Mutational analysis of a minibinder against a Lamprocystis cold-shock protein

The target was a cold-shock protein from Lamprocystis, one of a family of small proteins that bind single-stranded nucleic acids. The site was a face of its beta sheet, with hydrophobic side chains bordered by charged loops.

Target sequence: MLTGTVKIWNADRGVGFIARDDGGHDVSVRFNALMTNGFKALTTGQRVRFLVERGERCPRADRVEPLM

Starting binder, a helical design of 77 residues: MSEEAEEIAELLIEILAAERNRDPEMMRELLRELRRRAKNDPKLLRSLFEEMKRKGGLGGEYREAVREIEELIEELE

Predicted starting complex, target first:
Amino acid sequence: MLTGTVKIWNADRGVGFIARDDGGHDVSVRFNALMTNGFKALTTGQRVRFLVERGERCPRADRVEPLM
Amino acid sequence: MSEEAEEIAELLIEILAAERNRDPEMMRELLRELRRRAKNDPKLLRSLFEEMKRKGGLGGEYREAVREIEELIEELE
């Protein structure tokens, strides 16, 4: 899994993006990519781990969970 | 439960990320898609854009993306 930091999170719409620690292109994240106990848990600046999958337009995060 | 609102909100986020990634080709493609989705409901686009701005975090690093989105909204309104 990769690690990164949430740069923007819009909780009302359940969308945001993550800046990757490895310097790769930012990935979008949707609310439904959060692990089951993490709904509405993201905040800007939060540290996370995640997988990258192909999205419709841009890469998208999956299996997102907090690093603590 | 508006899927269109969530698609537009994601496009707005992706446009911000494109500026951060320094990817003007991607930004242009995303703005084209945003226009296509929002042309028949520019009030929805305006509402989601204002919501995103109220949530904060839109510093100067997103200046061009914010400017492009504002210009698009004004064109469609």

On the target, I8, V15 and F17 lay in strands, while the loops carried D12, R13, D26, R57 and C58. All structures and effects described here came from structure prediction, and binding was never measured. Each mutant of the binder was compared with its parent sequence, the best design up to that point.

The M26F mutation changed a helix 2 methionine that rested against target C58. The mutant ranked lower and was set aside. The phenylalanine reached target R57 and C58, but binder L30 lost contact with C58, suggesting that the ring crowded its neighbour.

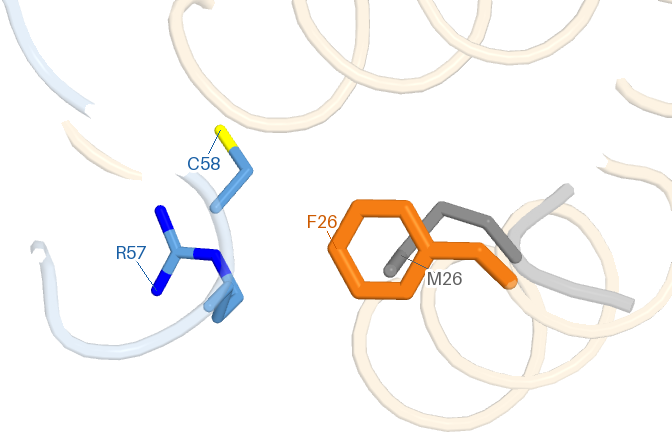
M26F beside target R57 and C58, with the old side chain in gray, the new one in orange and target residues in blue. Dashes in these pictures mark polar contacts in a single prediction; the text goes by what most predictions agree on, which may be fewer bonds.

G56Y replaced a helix 3 glycine that had no stable contact with the target. The rank was essentially unchanged, and the parent sequence was retained. The tyrosine lay against target I8, W9 and N10 and hydrogen-bonded to the W9 backbone. Losses elsewhere, including the salt bridge from binder E7 to target R57, may have offset this gain.

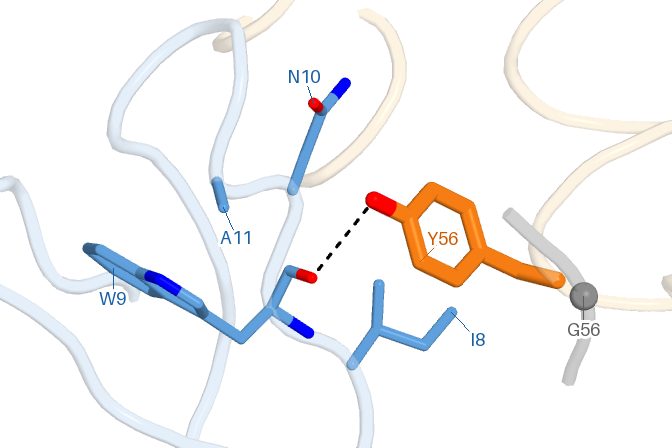
G56Y with target I8, W9, N10 and A11.

A9L and I13R were made together in helix 1, where A9 touched target R13 and I13 covered target I8, V15, G16 and F17. By the model, this mutant was far less likely to bind. It could not be placed reliably on the target. Burying a charge against the hydrophobic patch was a plausible cause, although the larger residue at position 9 may also have contributed.

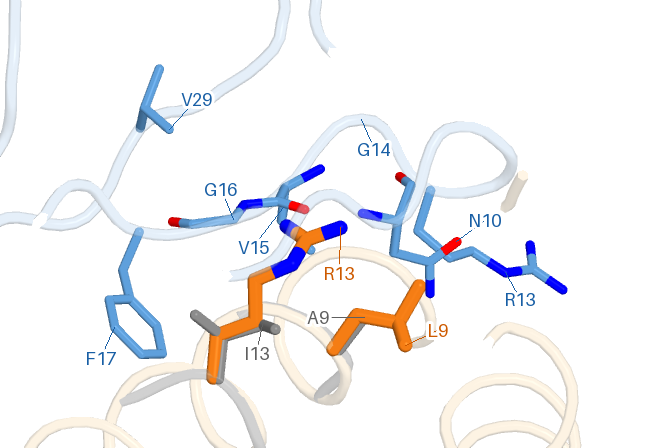
A9L and I13R laid onto the parent's pose, with target residues including R13, V15, G16 and F17.

E6K and A17E altered a glutamate that grazed target R13 and V15 and an alanine that sat against target F17. The pair was predicted to be very harmful. No well-defined complex emerged. The lysine may have repelled target R13, or the new glutamate may have been poorly suited to the surface around target F17 and D26.

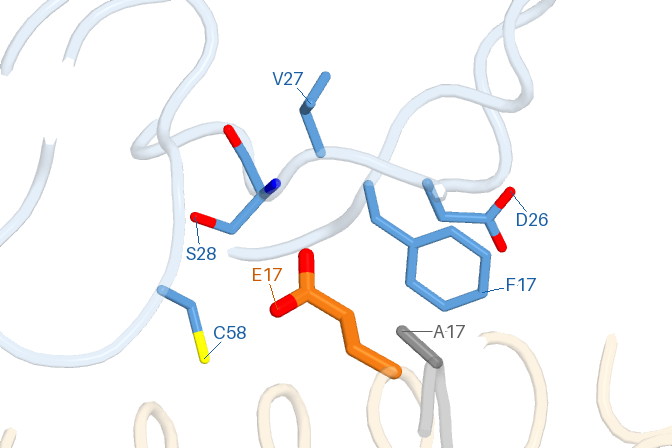
A17E with target F17, D26, V27, S28 and C58.

A9N changed only the alanine that touched target R13. The mutant ranked far lower. Its position on the target was uncertain, so no contacts could explain the result, but a close approach of helix 1 may require a small, helix-favouring residue here.

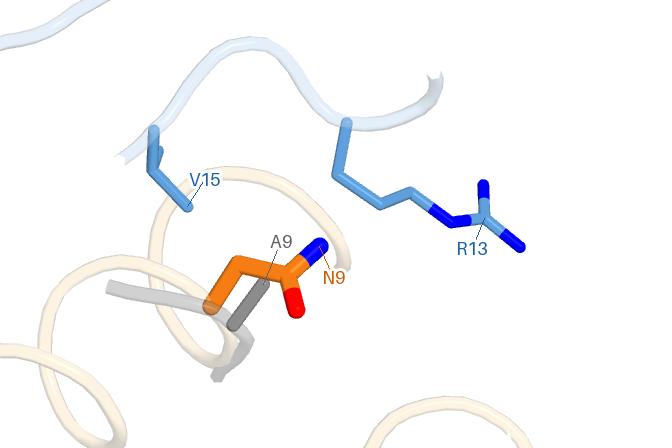
A9N with target R13 and V15.

E14M was combined with N21Y. E14 had formed a salt bridge with target R57 and touched C58, while N21 had met target H25 and D26 and hydrogen-bonded to the D26 backbone. The model made binding far less likely. It gave no dependable arrangement of the chains, perhaps because polar anchors on helix 1 had been removed, although neither mutation was tested alone.

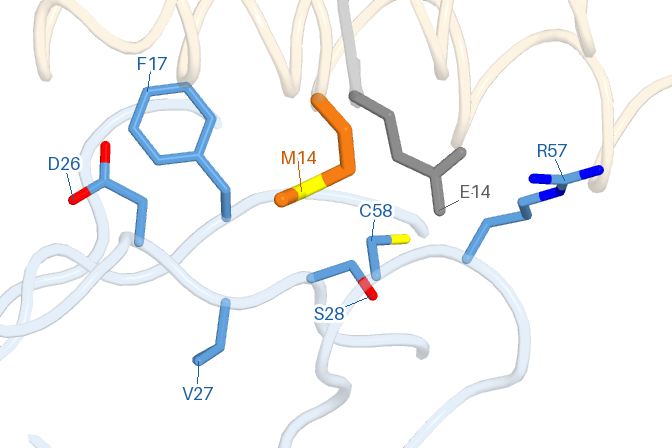
E14M with target residues including F17, S28, R57 and C58.

Y62Q replaced a loop tyrosine that leaned on target I8 and F17. The mutant was predicted to bind more weakly, so the starting design remained the parent sequence. The glutamine made no lasting contact, probably because it lacked a broad ring to cover these hydrophobic residues.

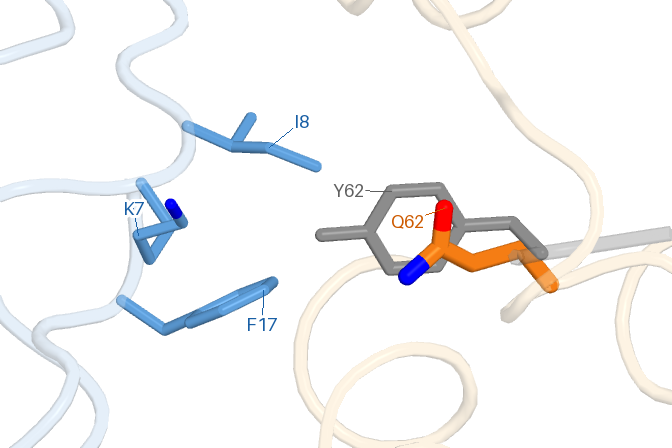
Y62Q with target K7, I8 and F17.

A17M and M27F changed the alanine against target F17 and a helix 2 methionine with no stable target contact. The modelled interface improved, and this mutant became the parent sequence. M17 kept the contact with target F17 and extended to D26, V27, S28 and C58, while binder M26 and L30 drew away from C58. Binder F27 did not engage the target. The flexible methionine probably filled space left empty by alanine, but an indirect contribution from M27F could not be excluded.

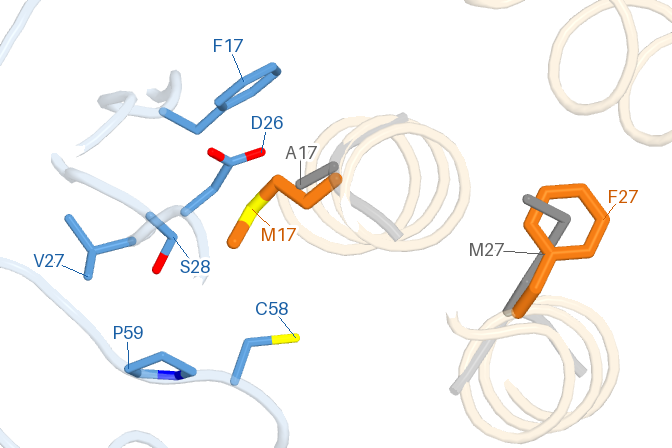
A17M and M27F with target F17, D26, V27, S28, C58 and P59.

G56Y was then made in the new parent sequence, where the glycine still had no stable target contact. The mutant was predicted to bind more tightly and was carried forward. The tyrosine again met target I8, W9 and N10 and hydrogen-bonded to the W9 backbone, presumably helping by widening the interface. These contacts matched the earlier ones and did not explain why the benefit appeared only in this background.

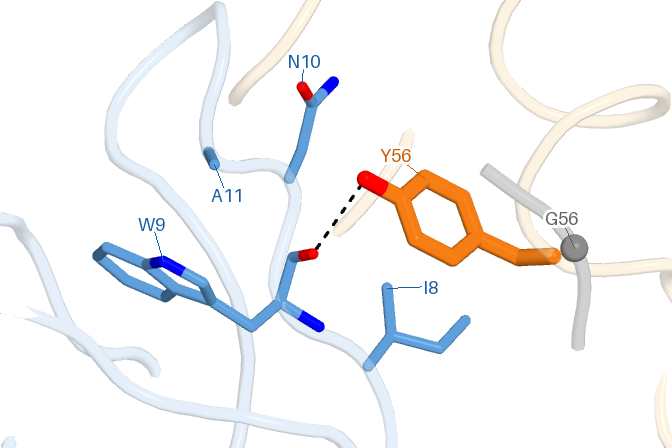
G56Y beside target I8, W9, N10 and A11.

M26F was paired with E33R in helix 2. M26 now only brushed target R57 and C58, and E33 had no steady partner on the target. The modelled interface deteriorated sharply. F26 pressed against target R57 and C58, and R57 gained a salt bridge to binder D23 while losing one to E10, along with its packing against L11 and E14. The pair may have drawn this arginine away from helix 1.

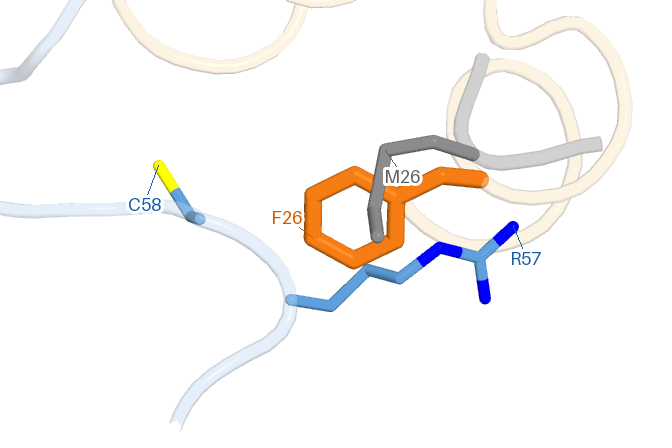
M26F with target R57 and C58.

M26F was also combined with A65S, changing the same lightly engaged methionine and a helix 4 alanine outside the interface. The mutant ranked lower. F26 again met target R57 and C58, and binder L30 lost contact with R57. This was consistent with crowding by the ring, though serine may also have destabilised its helix.

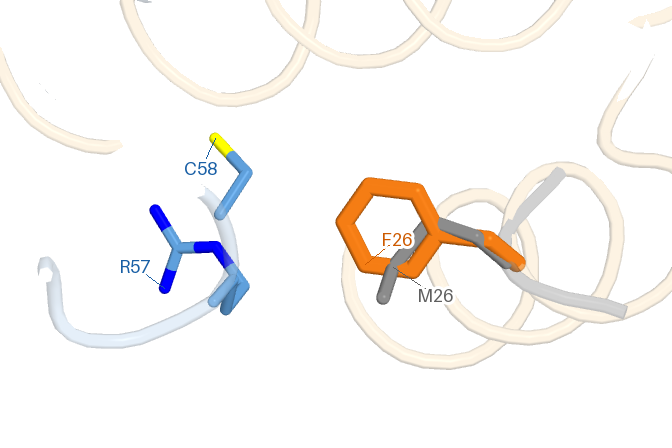
M26F beside target R57 and C58.

E51P replaced a helix 3 glutamate that formed a salt bridge with target R13 but lay near the like-charged D12. The mutation was predicted to be harmless, with no gain, and was not kept. Proline made no stable target contact, and the salt bridge from binder K55 to target D12 disappeared. Lost attraction and relieved repulsion may have roughly cancelled.

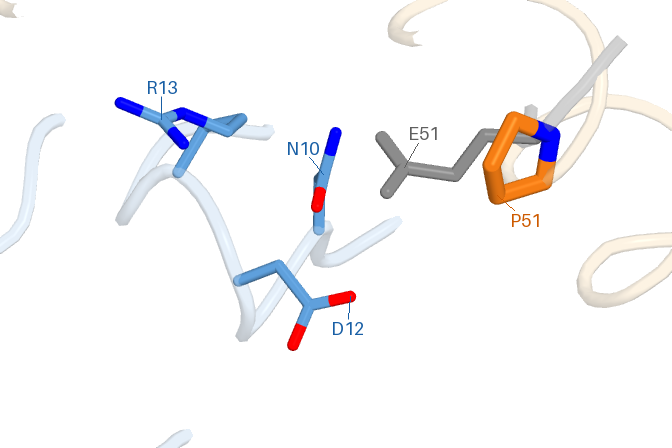
E51P with target N10, D12 and R13.

R20W replaced a helix 1 arginine that paired with target D26 and lay against F17 and the like-charged K7. The mutant was predicted to bind much more weakly. Tryptophan touched only target K7, and binder E61 lost its salt bridge to that lysine. Arginine probably suited the site because its long stem could cover the aromatic ring while its charged tip reached the aspartate.

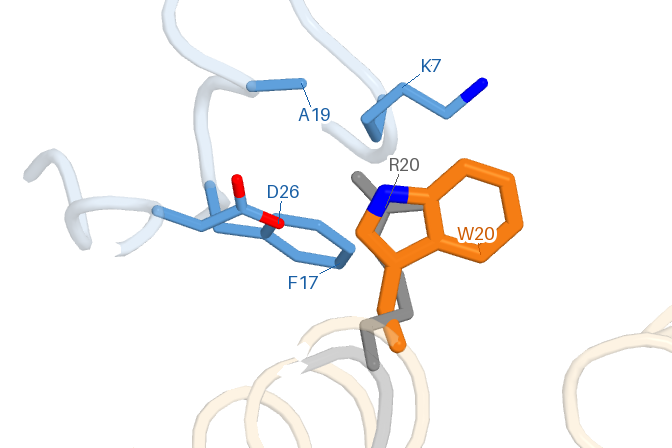
R20W with target K7, F17, A19 and D26.

E7Q neutralised a helix 1 glutamate that by now only skimmed target R57. The rank stayed about the same, and the parent sequence was unchanged. Glutamine made the same marginal contact, suggesting that this charge mattered little.

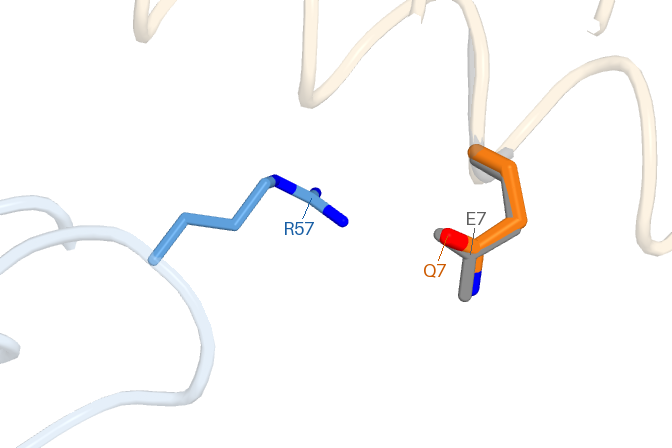
E7Q with target R57.

Y62I changed the loop tyrosine that covered target I8 and F17. The mutation was predicted to be harmful. Isoleucine held no steady contact, and the salt bridge from binder E61 to target K7 was lost. Together with Y62Q, this suggested that the position needed the reach and shape of tyrosine as well as nonpolar surface.

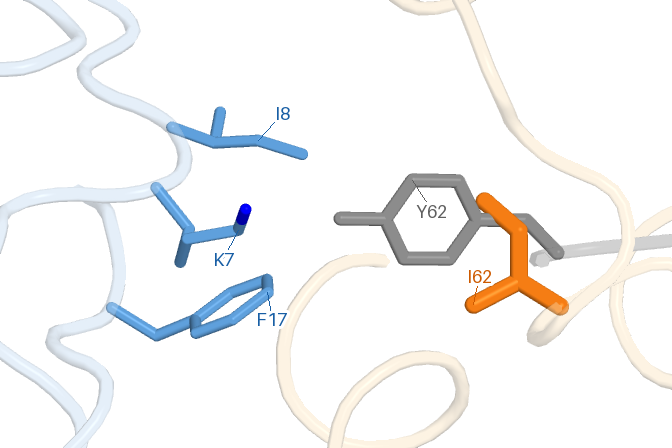
Y62I with target K7, I8 and F17.

M26F and L30S changed the methionine that brushed target R57 and C58 and the leucine, one turn away, that rested on R57. The mutant ranked about level with the parent sequence and was not adopted. F26 contacted both target residues, whereas binder S30 reached neither. The small serine may have made room for the ring, which would explain why this mutant escaped the penalty seen in the others carrying M26F.

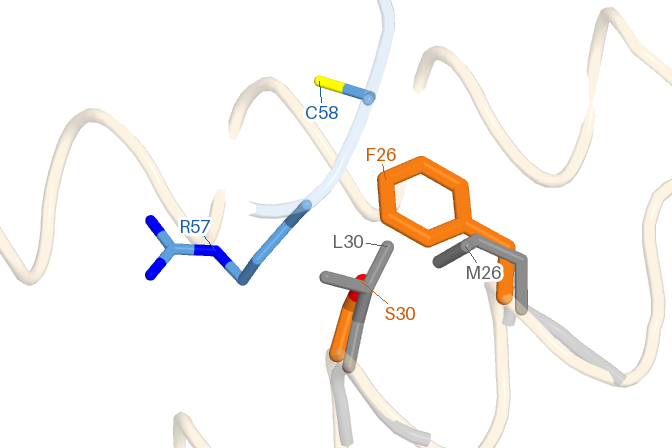
M26F and L30S with target R57 and C58.

M17F replaced the methionine that spanned target F17, D26, V27, S28 and C58. The modelled interface deteriorated greatly. The new ring kept only target F17 and D26, and binder I13, R20 and E61 also lost contacts. A rigid ring apparently could not follow the surface as methionine had, and may have displaced nearby side chains.

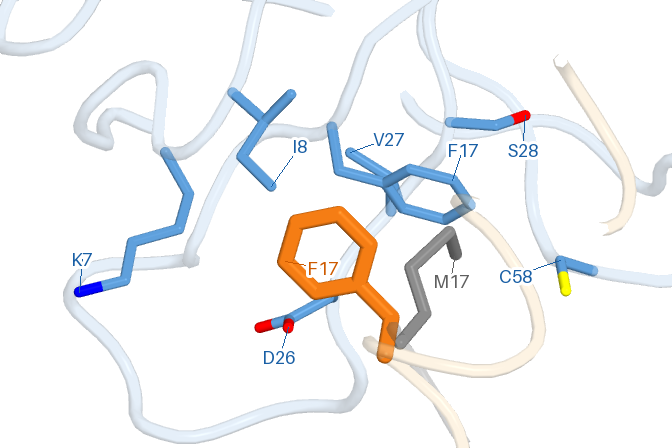
Binder mutation M17F with target residues including F17, D26, V27, S28 and C58.

The best design carried A17M, M27F and G56Y. It ranked far higher than the starting design, and its interface was predicted with confidence.

Final sequence: MSEEAEEIAELLIEILMAERNRDPEMFRELLRELRRRAKNDPKLLRSLFEEMKRKYGLGGEYREAVREIEELIEELE

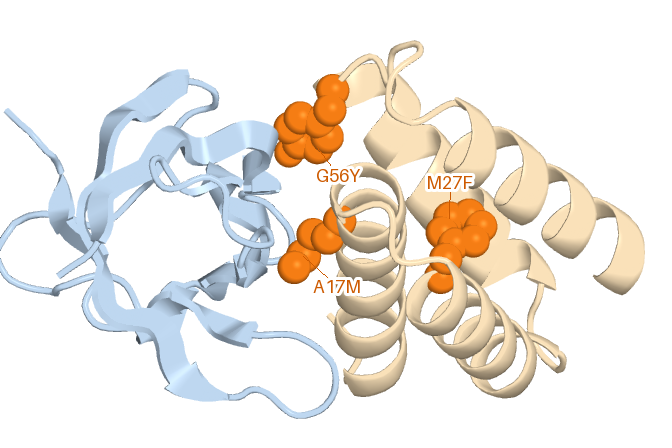
The final complex, with the target in pale blue, the binder in pale orange and side chains that differ from the start as orange spheres.

Overall, the predictions favoured a binder that covered the surface around target I8 and F17 with hydrophobic I13, flexible M17 and aromatic Y62. Once A17M and M27F were present, they also favoured a tyrosine at position 56 reaching the target W9 backbone. Around this core, the preferred designs matched the target's polar groups: acidic E10 and E14 faced target R57, E10 also reached target R30, and R20 and N21 held the side chain and backbone of target D26. Position 9 was best left as alanine, whereas the charges at positions 7 and 51 appeared dispensable.

The predictions argued against asparagine at binder position 9, phenylalanine at 17, tryptophan at 20, loss of the ring at 62, and phenylalanine at 26 while L30 was present. They also disfavoured charges at 13 or 17 and the replacement of E14 and N21, although that evidence came only from double mutants.